# Mutating an antibody Fv against an acyl carrier protein

The target was an acyl carrier protein from Bacteroidia, a member of a family of small proteins that hold growing acyl chains during biosynthesis. Its binding site took in the N-terminus and first helix, a nearby loop and part of the C-terminal helix, a surface mixing glutamates with hydrophobic side chains.

Target sequence: MITLNEFVAKFASEFDETPVEKFTPSTVYKELDEWGSLTALSIISMIDEEFDKFLTGADLRSVSTIEELYGLIQTK

Starting Fv: VH: QVQLLESGGKLVKPGGSLRLSCAASGFTLSDYSMIWIRQAPGKGLEWISYISQRGTVKIYADSLMGRFTISRDNAKNSLYLQMNSLRTEDTAVYYCARLELLVTPGGHLALPYAHWGQGTLVTVSS VL: DIVMTQSPLSLPVTPGEPASISCRSSQSVQFKKNVSFLEWYLQKPGQSPQLLIYLASNRLSGVPDRFSGSGSGTDFTLKISRVEAEDAGVYYCMQNKENPLTFGGGTKVEIK

Predicted starting complex, target first:
């Protein structure tokens, strides 16, 4: 299982316009300016590819921060 | 000045329990994710556990087999490690450490552990 | 688990001379080209570990420029260009790519 460090780096890589320093474990990703349906789908796809787990939009809405999303993935 | 101070290490018998504390000063603990790491006498370093800023995410090394519980009390600026069913191989110096966010000049993220406490010694012996 | 193997185990060095420490991982710790999740720590006698290098080659602020890290993938090197007495201690590499986080066995640098 990849570390939180690698997960934050992978999460950040799905964004095209957001400066990398905006991505911390505590970042509330839904508040990022670039957050939207396309980036949400990109994150779901990355999680499926990396963890072989399929998350829904409801899953993404159920947590707030990048580290909480990482924790949620562990439970699926 | 950022400081982490572990306490609570002492001699305990196998099968016993012990709670370690890590007191933070010079910064607000609730802004940081934290870990515990241990070092057996004369041996290398072993990661034990991780806890998120709000305590909602906890991760443990599989080798601990559910015997240890990480927790935090952000109002007291403190981190804890509850150790149960202690074994002689748990004899070690226990460190807490703070996760740092660093960005390289090339724009790459890193989450290393730049601030460590001084350690507290746990001895498990009959 | 990713096994981290360091060599040498012990490295006696004359002050002012260079030192070189090797770290190898059992699997790649590379995230992408020229980015590897590899850290170097120094534990001086009687002290807790201190971070020197992150992402294989980046010095933490305040670390002297005589320390340099290099390598990628599975093979990494820490170099000290001119060893000083204060550099004595045990050096550890650590991978931060996969849980559990794992450290090398350590390299003890001694001043002759």
């Amino acid at each position: 299982m990849i570390t939180l460090n690698e997960f934050v780096a992978k999460f950040a890589s799905e964004f095209d316009e957001t400066p990398v320093e905006k991505f911390t474990p505590s970042t509330v990703y839904k508040e990022l300016d670039e957050w939207g349906s396309l980036t949400a789908l990109s994150i779901i796809s990355m999680i499926d590819e990396e963890f072989d787990k399929f998350l829904t939009g409801a899953d993404l809405r159920s947590v707030s921060t990048i580290e909480e999303l990482y924790g949620l993935i562990q439970t699926k | 000045q950022v400081q982490l101070l572990e306490s609570g290490g002492k001699l305990v018998k196998p099968g016993g329990s012990l709670r370690l504390s890590c007191a933070a000063s010079g910064f607000t603990l609730s802004d940081y994710s934290m870990i515990w790491i241990r070092q057996a006498p004369g041996k290398g370093l072993e990661w034990i556990s991780y806890i998120s800023q709000r305590g909602t995410v906890k991760i443990y090394a599989d080798s601990l087999m559910g015997r240890f519980t990480i927790s935090r009390d952000n109002a007291k600026n403190s981190l804890y490690l509850q150790m149960n069913s202690l074994r002689t191989e748990d004899t070690a110096v226990y460190y807490c450490a703070r996760l740092e966010l660093l960005v390289t000049p090339g724009g790459h993220l890193a989450l290393p552990y730049a601030h460590w406490g001084q350690g507290t010694l746990v001895t498990v012996s009959s | 688990d990713i096994v981290m193997t360091q060599s040498p185990l012990s490295l006696p060095v004359t002050p002012g001379e260079p030192a070189s420490i090797s770290c190898r991982s059992s699997q790649s710790v590379q995230f992408k080209k020229n980015v590897s999740f590899l850290e170097w720590y120094l534990q001086k006698p009687g002290q807790s570990p201190q971070l020197l290098i992150y992402l294989a080659s980046n010095r933490l602020s305040g670390v002297p420029d005589r320390f340099s890290g290099s390598g990628s993938g599975t093979d990494f090197t820490l170099k000290i260009s001119r060893v000083e007495a204060e550099d004595a201690g045990v050096y550890y590499c650590m991978q931060n790519k996969e849980n559990p986080l794992t450290f090398g066995g350590g390299t003890k640098v001694e001043i002759k």

Nothing here was measured: the structures were predicted, and each change was judged by the prediction model's score for the interface. A script chose the mutations, and each variant was built on and compared with the current lead, initially the starting Fv. Residues are numbered sequentially along each chain, without an antibody numbering scheme.

## Heavy-chain G107K + A110S and light-chain K33P

This variant was superior to the starting Fv by the score and became the current lead. In CDR-H3, glycine at position 107 had only grazed target V20, whereas lysine reached target E21 and formed a salt bridge. Heavy-chain S110 brushed target N5 much as alanine had, and light-chain position 33 made no lasting contact as either residue.

Nearby, heavy-chain L109 gained contact with target A9, and the light-chain N96 backbone gained a hydrogen bond to target N5. The new charge pair was a plausible source of the gain, though the mutations were not tested separately.

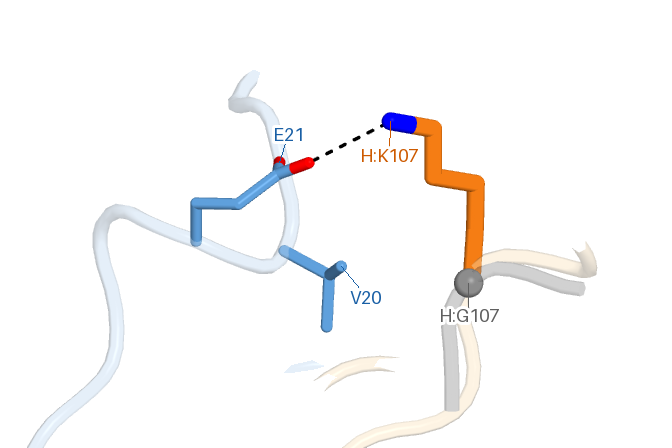
Heavy-chain G107K beside target V20 and E21, with the old side chain in gray, the new one in orange and target residues in blue. Here and below, any dashes link polar atoms that lie close in one sampled model; a bond that most other predictions lack is treated as absent in the text.

## Light-chain F31L + N96H

By the score, this pair was far inferior to the current lead. The model could no longer place the antibody with confidence, so the new contacts were unknown. In the lead, F31 of CDR-L1 lay across target E6, A9 and K10, while N96 of CDR-L3 rested against target N5 and made backbone hydrogen bonds to T3 and N5. Leucine may have covered too little of the helix, or histidine may have crowded a tight polar spot.

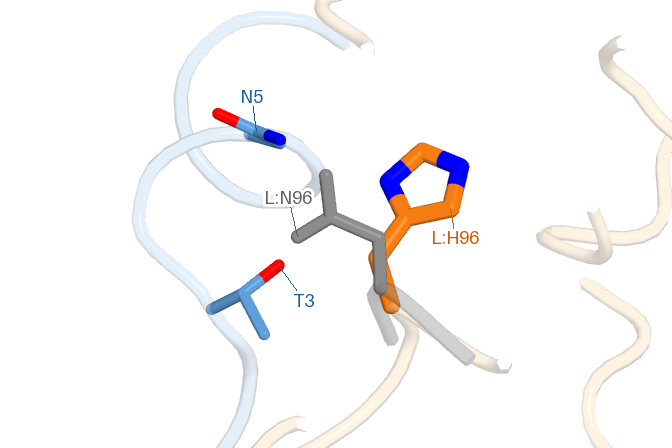
Light-chain N96H with target T3 and N5.

## Heavy-chain R54S + light-chain K97L

Computed binding went down, and the lead stayed in place. Each mutation removed a salt bridge. Heavy-chain R54 in CDR-H2 had paired with target E68, while serine only skimmed E67 and E68. In CDR-L3, leucine kept the backbone bond to target T3 and still leaned on E6, but lacked lysine's complementary charge. The acidic surface seemed to favor basic partners, although either loss could have dominated.

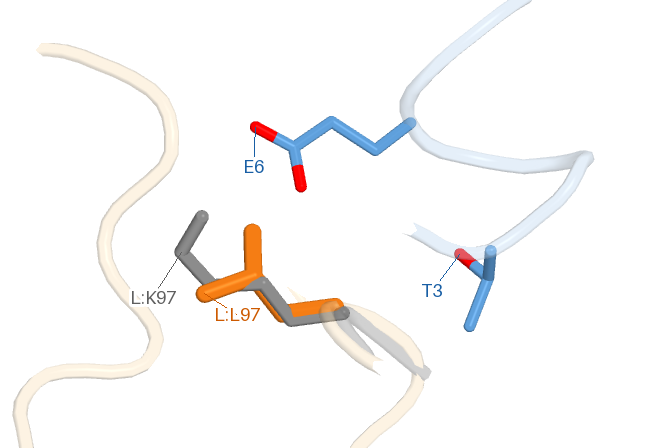
Light-chain K97L with target T3 and E6.

## Heavy-chain K107G and light-chain K97L + E98K

These mutations sent computed binding down sharply. Returning heavy-chain position 107 to glycine removed the salt bridge to target E21, and light-chain L97 again gave up the one to target E6. The light-chain N96 backbone also lost its bond to target N5.

Light-chain K98 did gain contacts, settling against target I2 and pairing with E50 where glutamate had hardly engaged. That new salt bridge evidently did not make up for the other changes.

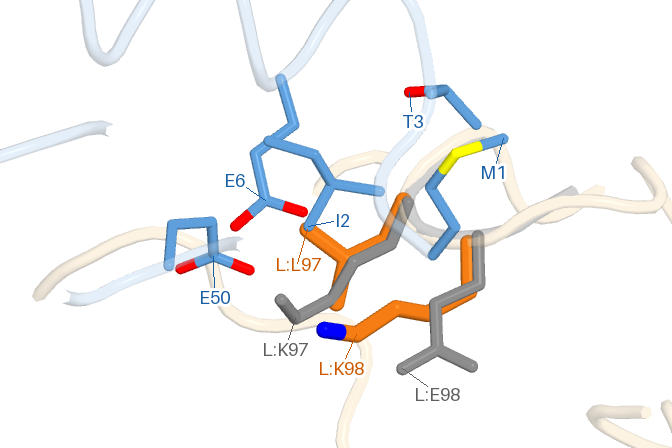
Light-chain K97L + E98K with target M1, I2, T3, E6 and E50.

## Heavy-chain L109V + light-chain K97D

The variant was markedly inferior by the score. Heavy-chain L109 in CDR-H3 had spanned a hydrophobic patch of target V8, A9 and V20, but the shorter valine reached only V20. Light-chain D97 kept its backbone bond to target T3 while putting a negative charge beside E6, probably turning attraction into repulsion. Other contacts loosened too, including that of heavy-chain V103 with target V20.

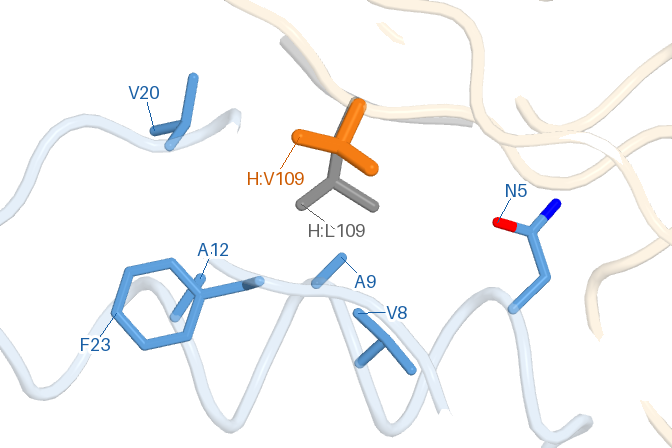
Heavy-chain L109V among target residues including V8, A9 and V20.

## Heavy-chain L111P + light-chain N99Y

Computed binding fell steeply with this pair, and the model found no reliable arrangement for the complex. In the lead, heavy-chain L111 of CDR-H3 nestled among target N5, V8 and P25 and hydrogen-bonded to N5 through its backbone. Light-chain N99 of CDR-L3 touched target T3 and bonded to Y70 and the M1 backbone.

Proline lacks a backbone NH and restricts loop shape, so it was a reasonable suspect. This variant alone could not clear the bulkier tyrosine.

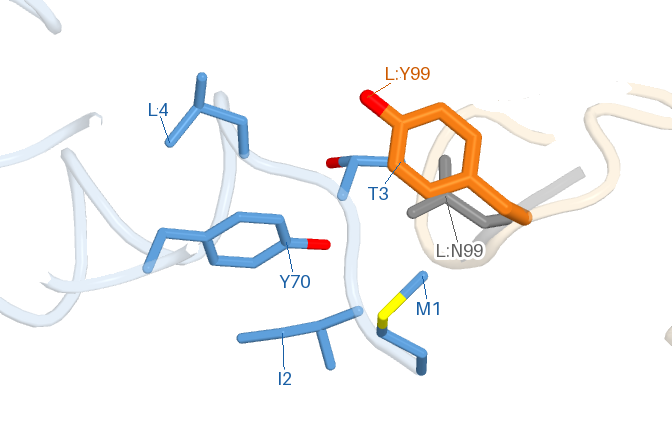
Light-chain N99Y with target M1, I2, T3, L4 and Y70.

## Heavy-chain S33T + Q53I

Here computed binding went up, and both mutations were carried forward in a new lead. Threonine in CDR-H1 preserved serine's hydrogen bond to target E67. In CDR-H2, isoleucine lost glutamine's hydrogen bond to target S26 and some contact with E67, but still sat against S26 and kept the backbone bond to E67.

The contacts did not explain the improvement. Both new residues are beta-branched and might have steadied their loops.

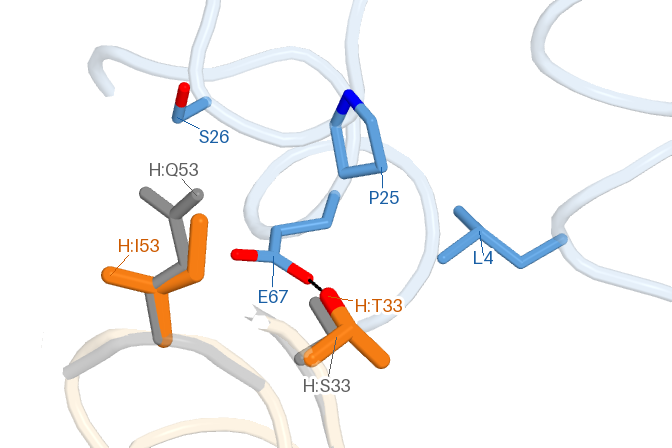
Heavy-chain S33T + Q53I with target L4, P25, S26 and E67.

## Heavy-chain T33S + L111I

This combination was inferior to the new lead by the score. Serine still hydrogen-bonded to target E67. Isoleucine at position 111 retained the backbone bond to target N5 and the contacts with V8 and P25, but no longer fitted snugly against N5. Leucine's shape may therefore have mattered beyond its hydrophobicity, though the reversion at position 33 could also have contributed.

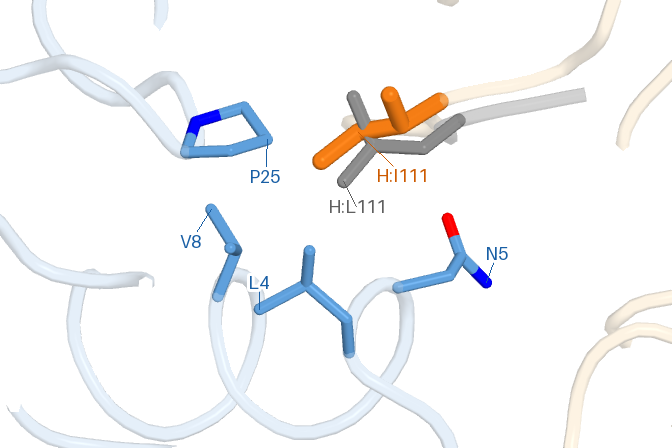
Heavy-chain L111I with target L4, N5, V8 and P25.

## Heavy-chain Y50S + light-chain K97Y

A large drop in computed binding followed. Heavy-chain Y50 in CDR-H2 had done two jobs, lying against target L4 and hydrogen-bonding to E67. The much shorter serine did neither. Light-chain Y97 held on to the target T3 backbone and touched E6, but could not form a salt bridge. Both losses probably counted.

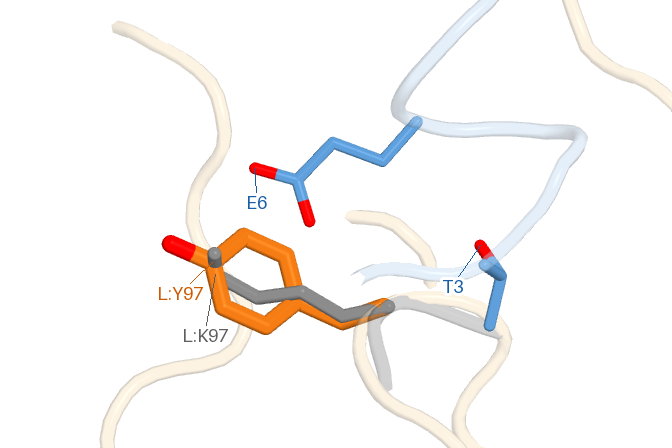
Light-chain K97Y with target T3 and E6.

## Heavy-chain L109N + L111Q

By the score, the double mutant was greatly inferior. Neither polar amide made a lasting contact with the target, whereas the leucines had together covered N5, V8, A9, V20 and P25.

The antibody also shifted. Heavy-chain Y50 and S52 found new hydrogen bonds, but heavy-chain T33, V57 and I59 lost their holds on target E67, G71 and Y70, respectively. This suggested that the hydrophobic part of CDR-H3 helped position the whole Fv.

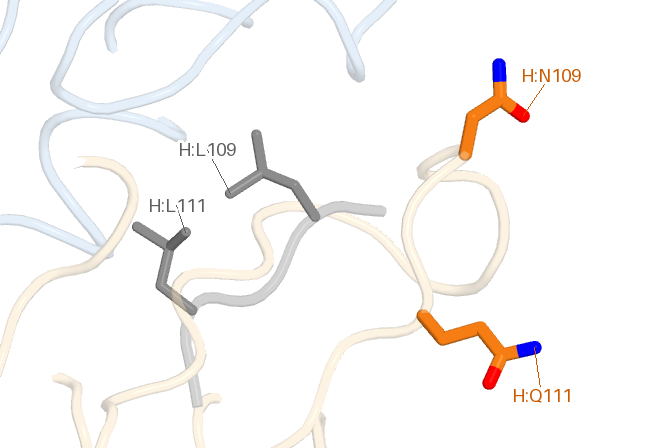
Heavy-chain L109N + L111Q, with the old binder laid onto the new pose and no target residue near enough to draw.

## Heavy-chain Y50R + T56E and light-chain L101F

Computed binding went down heavily, and the predicted placement was too uncertain to read contacts from. Arginine might have paired with target E67, but lacked the ring that heavy-chain Y50 set against target L4. Heavy-chain T56 had been at the fringe of target E68, where a glutamate risked repulsion. Light-chain L101 in CDR-L3 had rested on target T3, where phenylalanine may have been too large. Any of these could have contributed.

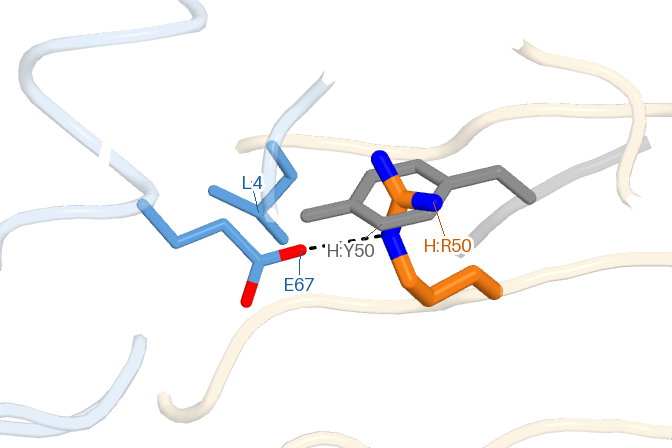
Heavy-chain Y50R with target L4 and E67.

## Heavy-chain I53Q + light-chain K97L

The score judged this variant inferior to the current lead. Heavy-chain Q53 made the same contacts as isoleucine, touching target S26 and bonding to E67 through its backbone. Light-chain F37 gained contact with target A9, but light-chain L97 once more lacked the salt bridge to E6. That was the clearest loss, although the glutamine may have shared responsibility.

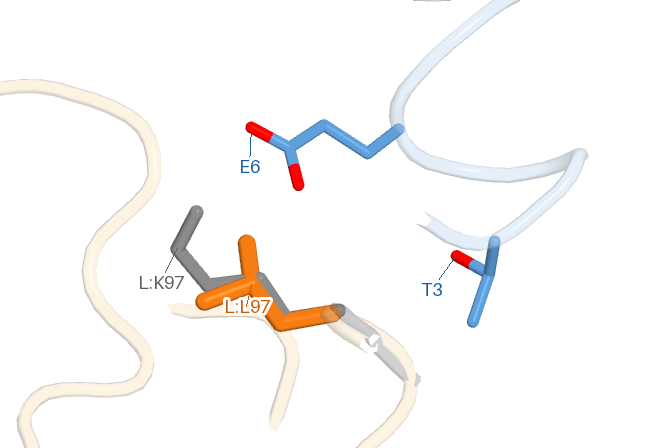
Light-chain K97L beside target T3 and E6.

## Heavy-chain L109Y + light-chain E98S

With these mutations, computed binding went down a long way. Heavy-chain Y109 kept target V8 and V20 and reached F23, but lost A9, while heavy-chain V103 came away from V20. Light-chain S98 gained a hydrogen bond to the backbone of target M1.

These exchanges did not readily account for so large a fall. The aromatic ring may have fitted the patch less well than leucine.

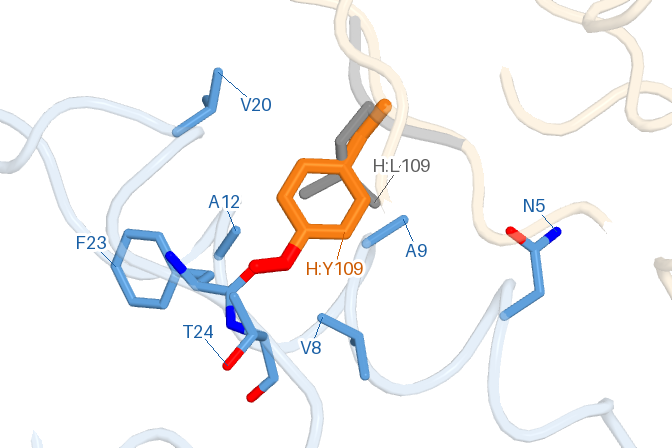
Heavy-chain L109Y among target residues including V8, A9, V20 and F23.

## Heavy-chain I53V + light-chain N99Y

This pair proved superior by the score and became the current lead. Heavy-chain V53 lost contact with target S26 but kept the backbone bond to E67. Light-chain Y99 retained the backbone bond to target M1 and gave up asparagine's hydrogen bond to Y70. It now lay against M1, T3 and Y70 and hydrogen-bonded to the L4 backbone.

Heavy-chain I59 and light-chain E98 also closed in on target M1, while light-chain N96 lost one hydrogen bond to T3. Fuller packing around the N-terminus was a likely explanation, though valine's share was unknown. Since tyrosine was accommodated here, heavy-chain L111P looked the likelier cause of the earlier drop with light-chain N99Y.

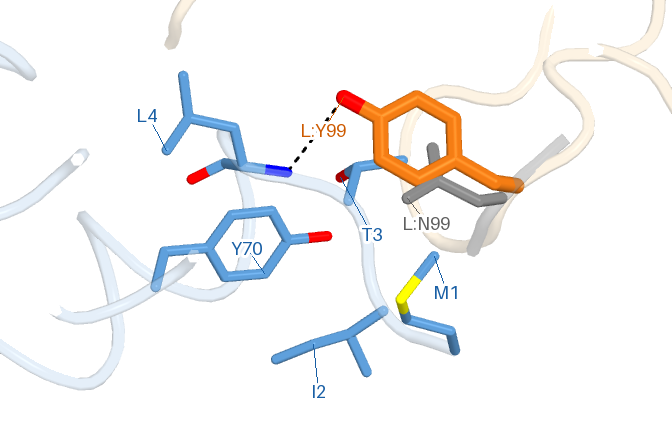
Light-chain N99Y among target M1, I2, T3, L4 and Y70.

## Heavy-chain Y50Q + L99V and light-chain F37Y

The result was far inferior by the score, so the lead was retained. Heavy-chain Q50 only brushed target L4 and lacked tyrosine's bond to E67. In CDR-H3, V99 lost leucine's faint contacts with target L4 and P25. In CDR-L1, Y37 met target N5 and E6 as phenylalanine had. Heavy-chain I59 also left target M1, and light-chain N96 lost its backbone bond to N5. Removing Y50 was the leading suspect, though it was not isolated.

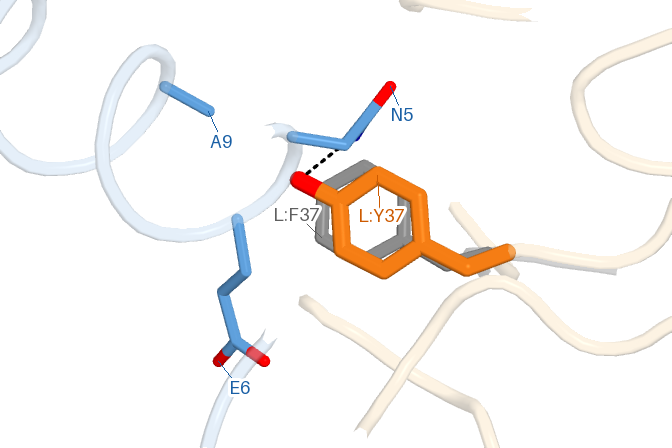
Light-chain F37Y with target N5, E6 and A9.

## The final design and what the target wants

The best design was the lead produced by heavy-chain I53V + light-chain N99Y. Relative to the start, it carried heavy-chain S33T + Q53V + G107K + A110S and light-chain K33P + N99Y. It was far superior by the score, with a confidently predicted interface.

Final Fv: VH: QVQLLESGGKLVKPGGSLRLSCAASGFTLSDYTMIWIRQAPGKGLEWISYISVRGTVKIYADSLMGRFTISRDNAKNSLYLQMNSLRTEDTAVYYCARLELLVTPGKHLSLPYAHWGQGTLVTVSS VL: DIVMTQSPLSLPVTPGEPASISCRSSQSVQFKPNVSFLEWYLQKPGQSPQLLIYLASNRLSGVPDRFSGSGSGTDFTLKISRVEAEDAGVYYCMQNKEYPLTFGGGTKVEIK

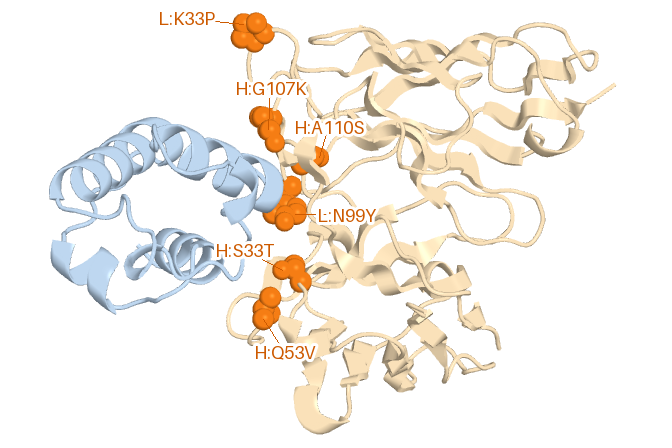
The whole final complex, with the target in pale blue, the binder in pale orange and side chains that differ from the start as orange spheres.

Because mutations always came in groups, the preferences of individual positions remained inferences. The predictions favored a hydrophobic core, with heavy-chain L109 and L111 covering target V8, A9, V20 and P25. Around it they favored positive charges facing glutamates: light-chain K97 at target E6, heavy-chain K107 at E21 and heavy-chain R54 at E68.

Aromatic residues supplied much of the remaining modelled interface. Heavy-chain Y50 linked target L4 and E67, light-chain Y99 filled the space by target M1, T3 and Y70, and light-chain F31 and F37 lay along the first helix. Light-chain N96 bonded to target T3 and N5, while small beta-branched residues at heavy-chain positions 33 and 53 kept hydrogen bonds to target E67.

The predictions argued against replacing heavy-chain Y50, removing or reversing the charge of light-chain K97, and swapping heavy-chain L109 or L111 for polar or differently shaped residues. New contacts elsewhere did not rescue computed binding in any variant that made those changes.